Mutating a minibinder against a cold shock domain protein

The target is a cold shock domain-containing protein from Enterobacterales.

Target sequence: MNDGFINVYNELKGFGFIRRKKGRDLIFDYKDISMPYDNFEICRDLKVEFDVVKTPKGYRAINIRII

Starting minibinder: GEEEEEVEVEEMESEDALYVYVYLSKDSAERFLERFDEVEEEAKRALRSVDIDKQILPVGNDYIFALEAEKEEGVDLEEIRRVMRGILRKHLRQ

Backbone model:
């Protein structure tokens, strides 16, 4: 059950952080968000579901879905 | 190289967290990976009462390296900002 909300988003760089109910924040790339329709705007407070990737370089969110 | 091009330390802020980060090219990022563990440890030692974490994001061929500090009641955000930016800059110049 990986869900949370976009806590901050940098529109110019196309990245941000997801705040989870439990656990540390997860950094994400806008390219990993499944856009529900054309011209969808990524912004703070959007509720999301996602997968967590654990690599030697750290954790991040991928396969991000707006809910 | 130690002092080729100056990399700018940037920041983002939400209601509950301060994030300080740098955007590095692929080659610079690979050399910085090991130093970033030291950056996180130094930040935690300097700001013992603040919850600090590090995060790394690949962006195409480049990388974002970020430190996150939780905003807690009674903390001095300007001090946190100054310390985190300073530590990150110091290690980028090495």
């Amino acid at each position: 059950m990986n869900d949370g909300f976009i806590n901050v988003y940098n529109e110019l760089k196309g990245f941000g952080f997801i705040r989870r109910k439990k656990g540390r924040d997860l950094i994400f790339d806008y390219k990993d968000i499944s856009m529900p329709y054309d011209n969808f705007e990524i912004c703070r407070d959007l509720k999301v579901e996602f997968d967590v990737v654990k690599t030697p370089k750290g954790y991040r969110a991928i396969n991000i879905r707006i809910i | 190289g130690e002092e080729e091009e100056e990399v700018e330390v940037e920041e983002m802020e939400s209601e509950d967290a301060l994030y300080v980060y740098v955007y590095l090219s692929k080659d610079s990022a690979e050399r910085f990976l090991e130093r970033f563990d030291e950056v996180e440890e130094e930040a935690k030692r300097a700001l013992r009462s603040v919850d600090i974490d590090k995060q790394i994001l690949p962006v195409g061929n480049d990388y974002i390296f970020a430190l996150e500090a939780e905003k807690e009641e009674g903390v001095d955000l300007e001090e946190i900002r100054r310390v985190m930016r300073g530590i990150l800059r110091k290690h980028l110049r090495q």

All structures and effects described here come from computational prediction, and none has been measured.

The first mutant has phenylalanine in place of Tyr21, on the binder's second strand, and ranks far worse than the starting design, our initial reference. The tyrosine rests against target Phe15, whereas the mutant cannot be placed reliably on the target. Only the hydroxyl is removed, which suggests that a ring alone is insufficient here.

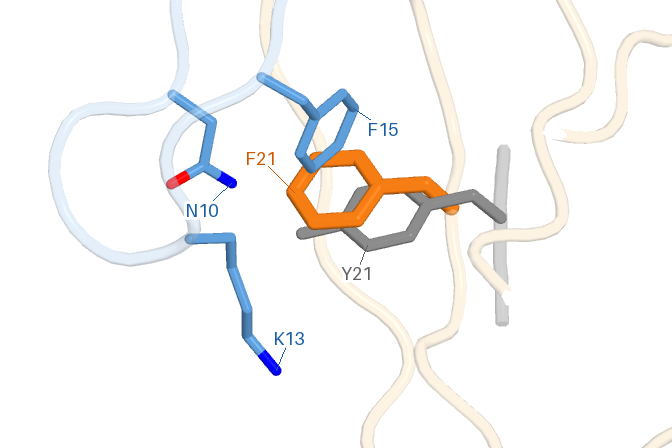
Phenylalanine (orange) in place of Tyr21 (gray), with target Asn10, Lys13 and Phe15 in blue. These views use one predicted model apiece and draw its polar contacts as dashes; the text goes by what most predictions agree on, which may be fewer bonds.

With valine in place of Leu57, on the third strand, the modelled interaction gets much weaker. Leucine touches target Phe15, Ile27, Phe28 and Asp29, and valine yields no dependable complex. The shorter side chain probably cannot span this largely hydrophobic patch.

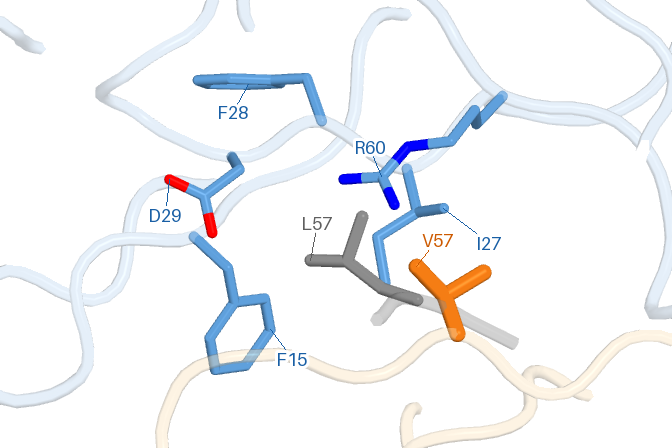
Valine in place of Leu57, with target Phe15, Ile27, Phe28, Asp29 and Arg60.

Phenylalanine in place of Ile64, on the fourth strand, is expected to hurt badly. Isoleucine lies against target Phe15. A bulky ring may crowd that spot, although the mutant's placement is too uncertain to show it.

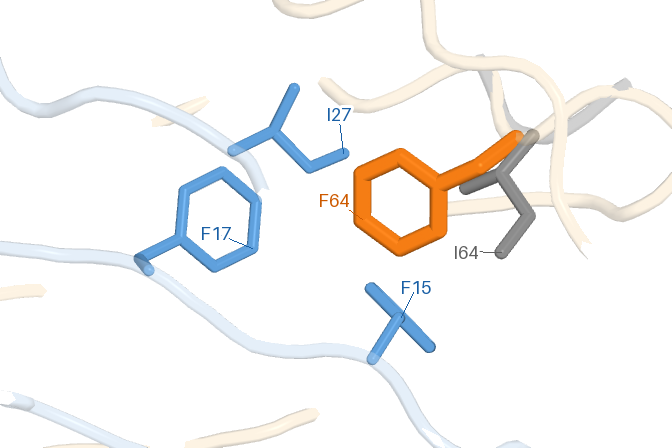
Phenylalanine in place of Ile64, overlaid on the reference pose, with target Phe15, Phe17 and Ile27.

Putting leucine in place of Asp16, in a binder loop, makes the design rank far worse. Aspartate hydrogen-bonds to target Asn7 and forms a salt bridge with target Arg19. Leucine can do neither, which may be why no convincing complex emerges.

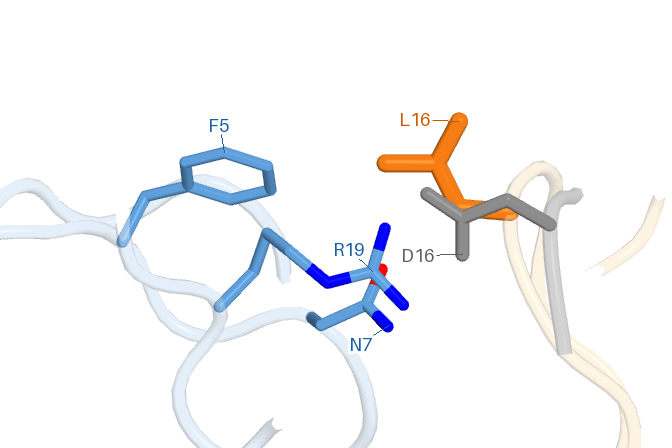
Leucine in place of Asp16, with target Phe5, Asn7 and Arg19.

In another loop, arginine in place of Val59 strengthens the modelled interaction. Valine has no consistent partner, while arginine hydrogen-bonds to the backbone of target Lys13 and pairs with the negative charge of target Asp29. These gains apparently outweigh a lost contact between binder Tyr63 and target Lys57. This mutant becomes the reference.

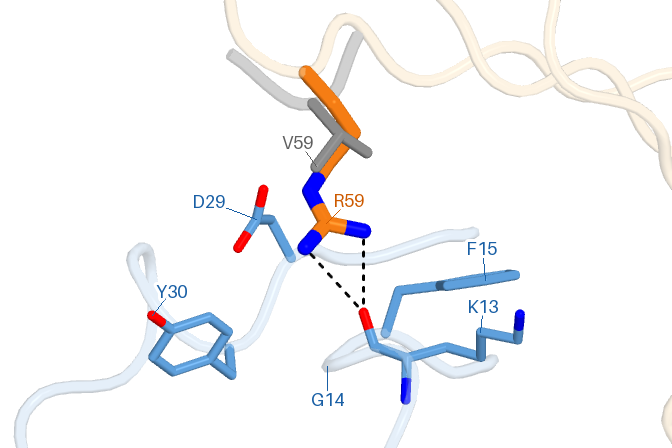
Arginine in place of Val59, with target Lys13, Gly14, Phe15, Asp29 and Tyr30.

Glutamate in place of Asp53, on the third strand, ranks better. Both acids lie against target Arg24 and form a salt bridge with it, so local contacts do not explain the gain. The extra length may let the binder settle differently: its Tyr21 now reaches target Asn10 and Lys13, and its Asp16 leans on target Arg19, though its Ala66 leaves target Phe17. Glu53 joins Arg59 in the reference.

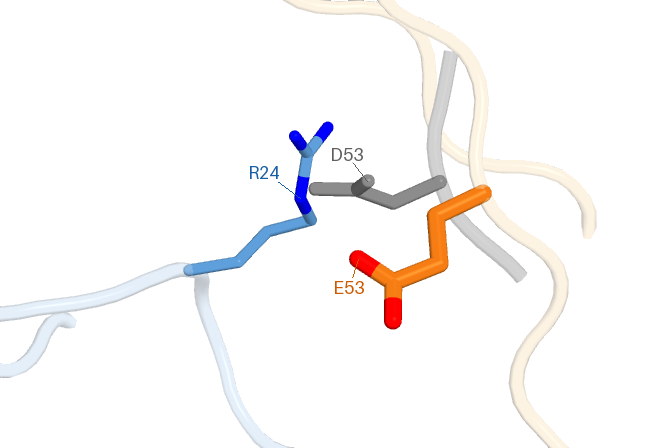
Glutamate in place of Asp53, with target Arg24.

Tyrosine in place of Glu70, on the fourth strand, leaves the ranking about level. A salt bridge to target Arg19 gives way to a hydrogen bond with the backbone of target Asp25, plausibly an even trade. The reference keeps Glu70.

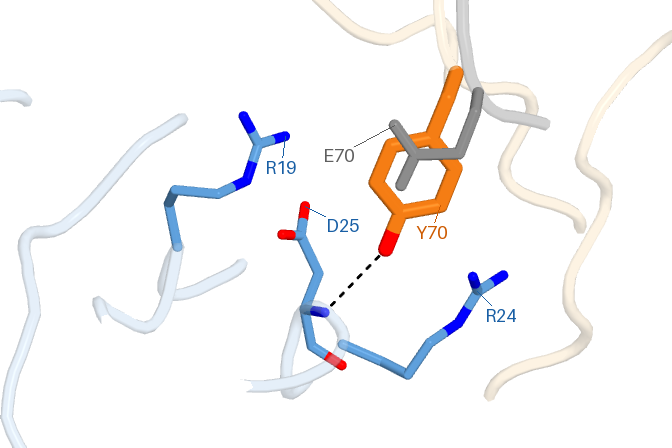
Tyrosine in place of Glu70, with target Arg19, Arg24 and Asp25.

On the second strand, leucine in place of Tyr19 greatly weakens the modelled interaction. Tyrosine covers target Val8 and Phe17 and hydrogen-bonds to target Asn7 and Asp25. Leucine only grazes the hydrophobic pair and makes neither bond, and binder Ser14 and Tyr21 lose their hydrogen bonds too. This mixed surface seems to suit a ring with a polar tip.

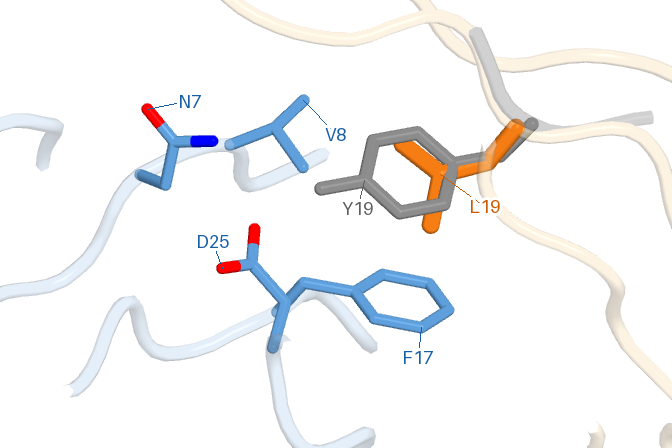
Leucine in place of Tyr19, with target Asn7, Val8, Phe17 and Asp25.

Tyrosine in place of Ile52, on the third strand, is expected to hurt. Isoleucine just brushes target Arg24, and tyrosine finds no lasting contact. The cost may be indirect, since among several shifts elsewhere, binder Tyr21 loses its hold on target Asn10 and Lys13. Ile52 stays.

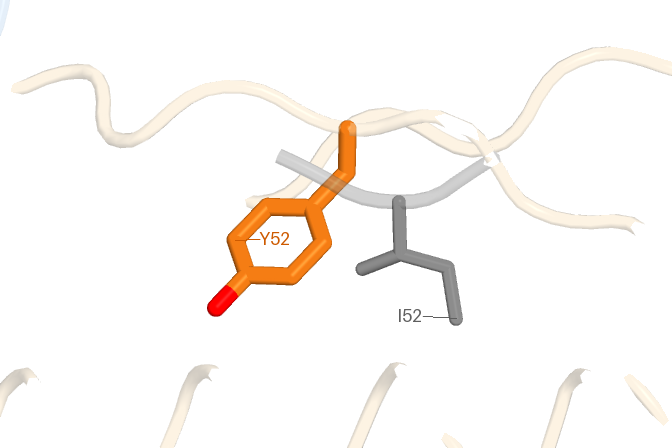
Tyrosine in place of Ile52, with no target residue near enough to draw.

With asparagine in place of Gln55, also on the third strand, the modelled interaction hardly changes. The shorter amide still touches target Phe17 and Ile27 but gives up hydrogen bonds to the backbone of target Asp25 and Ile27. Those bonds therefore seem to add little. The mutation is not carried forward.

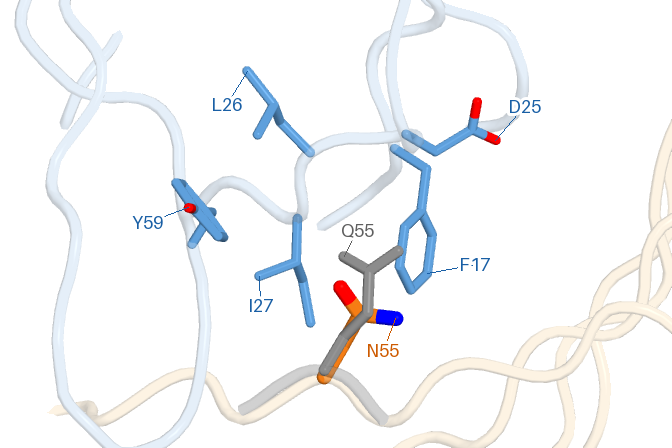
Asparagine in place of Gln55, with target Phe17, Asp25, Leu26, Ile27 and Tyr59.

A mutant with tyrosine in place of the binder's loop residue Arg59 ranks far worse. Tyrosine keeps the hydrogen bond to the backbone of target Lys13 and touches target Asp29, but loses the salt bridge to that acid and a backbone bond to target Gly14. Arginine outranks both valine and tyrosine, so its positive charge probably matters, and it is retained.

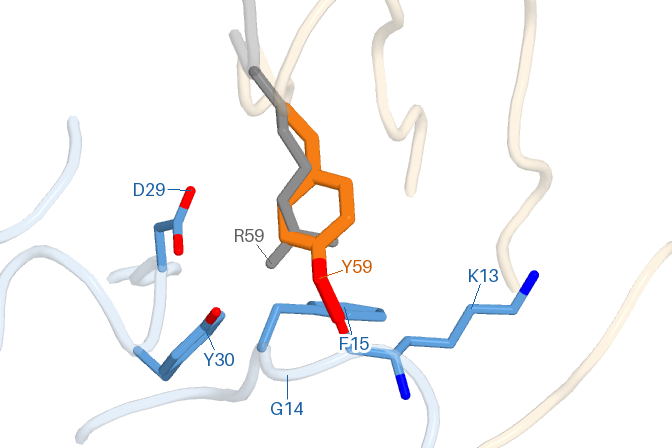
Tyrosine in place of Arg59, with target Lys13, Gly14, Phe15, Asp29 and Tyr30.

Serine in place of Glu68, on the fourth strand, is expected to make little difference. Glutamate touches target Arg24 but also sits near the negative charge of target Asp25, while serine engages neither. Losing a contact and relieving a repulsion may cancel out. The reference is unchanged.

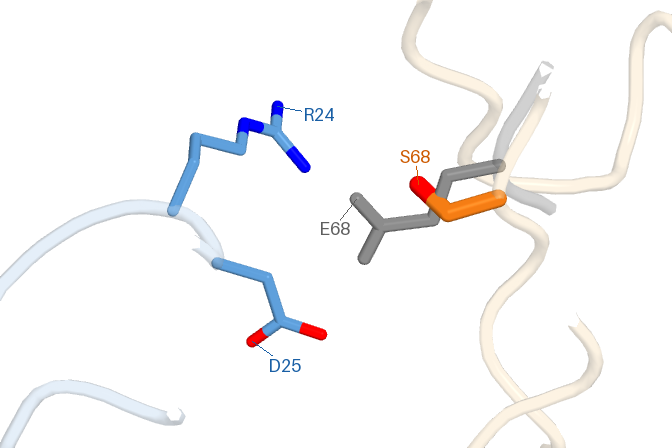
Serine in place of Glu68, with target Arg24 and Asp25.

When a binder loop carries leucine in place of Ser14, the modelled interaction becomes far weaker. Serine hydrogen-bonds to target Asn7, and with leucine the arrangement of the two proteins is uncertain. The missing hydroxyl, the added bulk or both could be responsible.

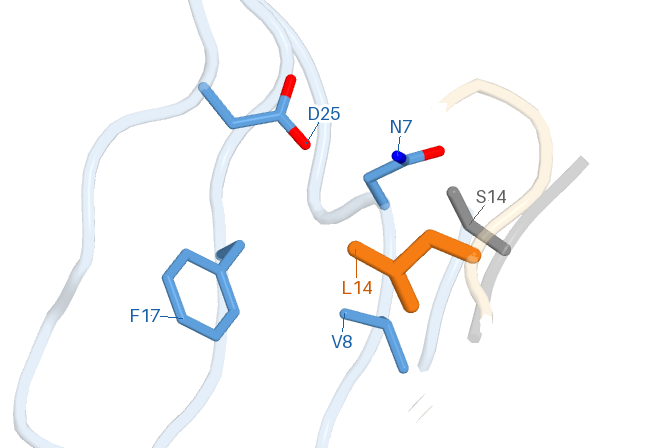
Leucine in place of Ser14, overlaid on the reference pose, with target Asn7, Val8, Phe17 and Asp25.

On the first helix, isoleucine in place of Leu33 ranks about the same. Either isomer rests against target Lys57, suggesting that this contact tolerates a change in branching. Leu33 remains in the reference.

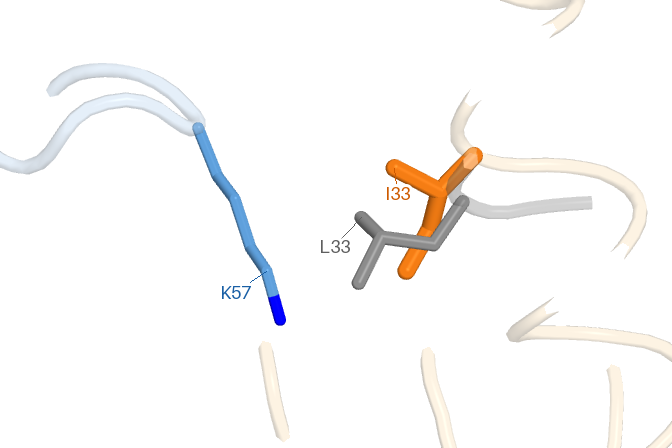
Isoleucine in place of Leu33, with target Lys57.

Aspartate in place of Pro58, on the third strand, is expected to help. Proline simply lies against target Arg60. Aspartate touches target Lys57, forms a salt bridge with it and makes a backbone hydrogen bond to Arg60. Neighboring binder Leu57 and Arg59 also gain packing against target Arg60 and Asp29, respectively. The benefit may come from the charge, from the backbone NH that proline lacks, or from both. This mutant becomes the reference.

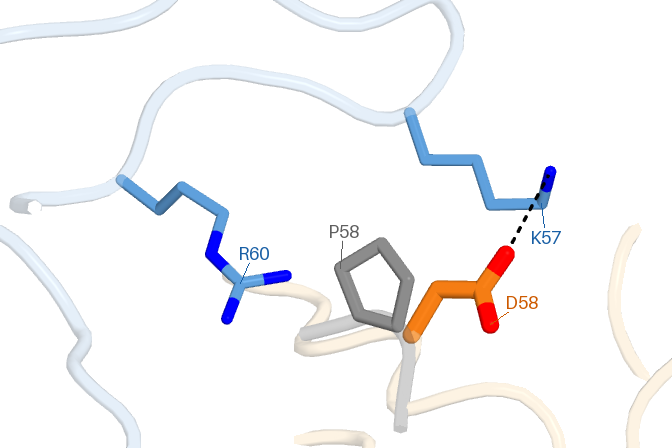
Aspartate in place of Pro58, with target Lys57 and Arg60.

Next door, alanine in place of Leu57 sharply weakens the modelled interaction. Leucine spans target Phe15, Ile27, Phe28, Asp29 and Arg60, whereas alanine reaches only Ile27. Binder Glu10 also loses its salt bridge to target Lys13. As with valine, the side chain appears too short, so leucine stays.

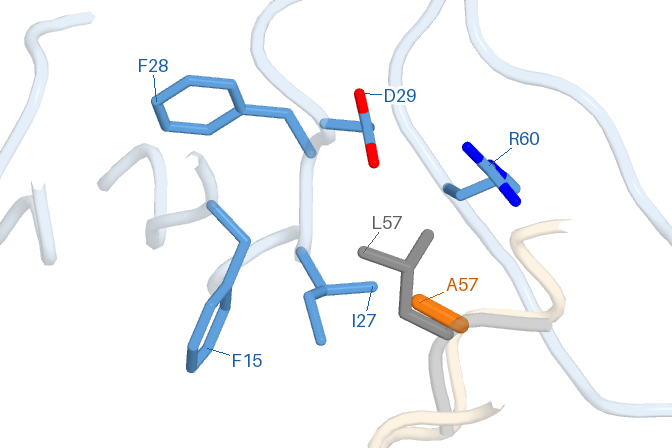
Alanine in place of Leu57, with target Phe15, Ile27, Phe28, Asp29 and Arg60.

The best design overall has glutamate in place of Asp53, aspartate in place of Pro58 and arginine in place of Val59. It ranks far better than the start, and its interface is predicted with confidence.

Final minibinder: GEEEEEVEVEEMESEDALYVYVYLSKDSAERFLERFDEVEEEAKRALRSVDIEKQILDRGNDYIFALEAEKEEGVDLEEIRRVMRGILRKHLRQ

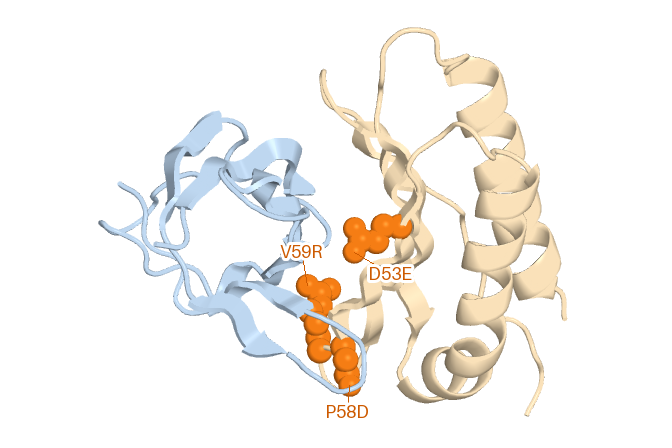
The final complex, with the target pale blue, the binder pale orange and the mutated side chains Glu53, Asp58 and Arg59 as orange spheres.

The predictions favor a binder whose strands cover target Val8, Phe15, Phe17 and Ile27 with closely fitted side chains. On this scaffold, that means leucine at 57, isoleucine at 64 and tyrosines at 19 and 21, whose hydroxyls can reach nearby polar groups. Small polar residues suit the adjoining binder loop, with Ser14 facing target Asn7 and Asp16 facing target Arg19.

Around that center, the predictions favor complementary charges: arginine at binder position 59 for target Asp29, aspartate at 58 for target Lys57 and glutamate at 53 for target Arg24. Binder positions 33, 55, 68 and 70 each tolerate the one alternative tried. The changes predicted to be worth avoiding are shortening Leu57, placing aromatic bulk at 52 or 64, removing the hydrogen-bonding groups at 14, 16, 19 or 21, and giving up the positive charge at 59.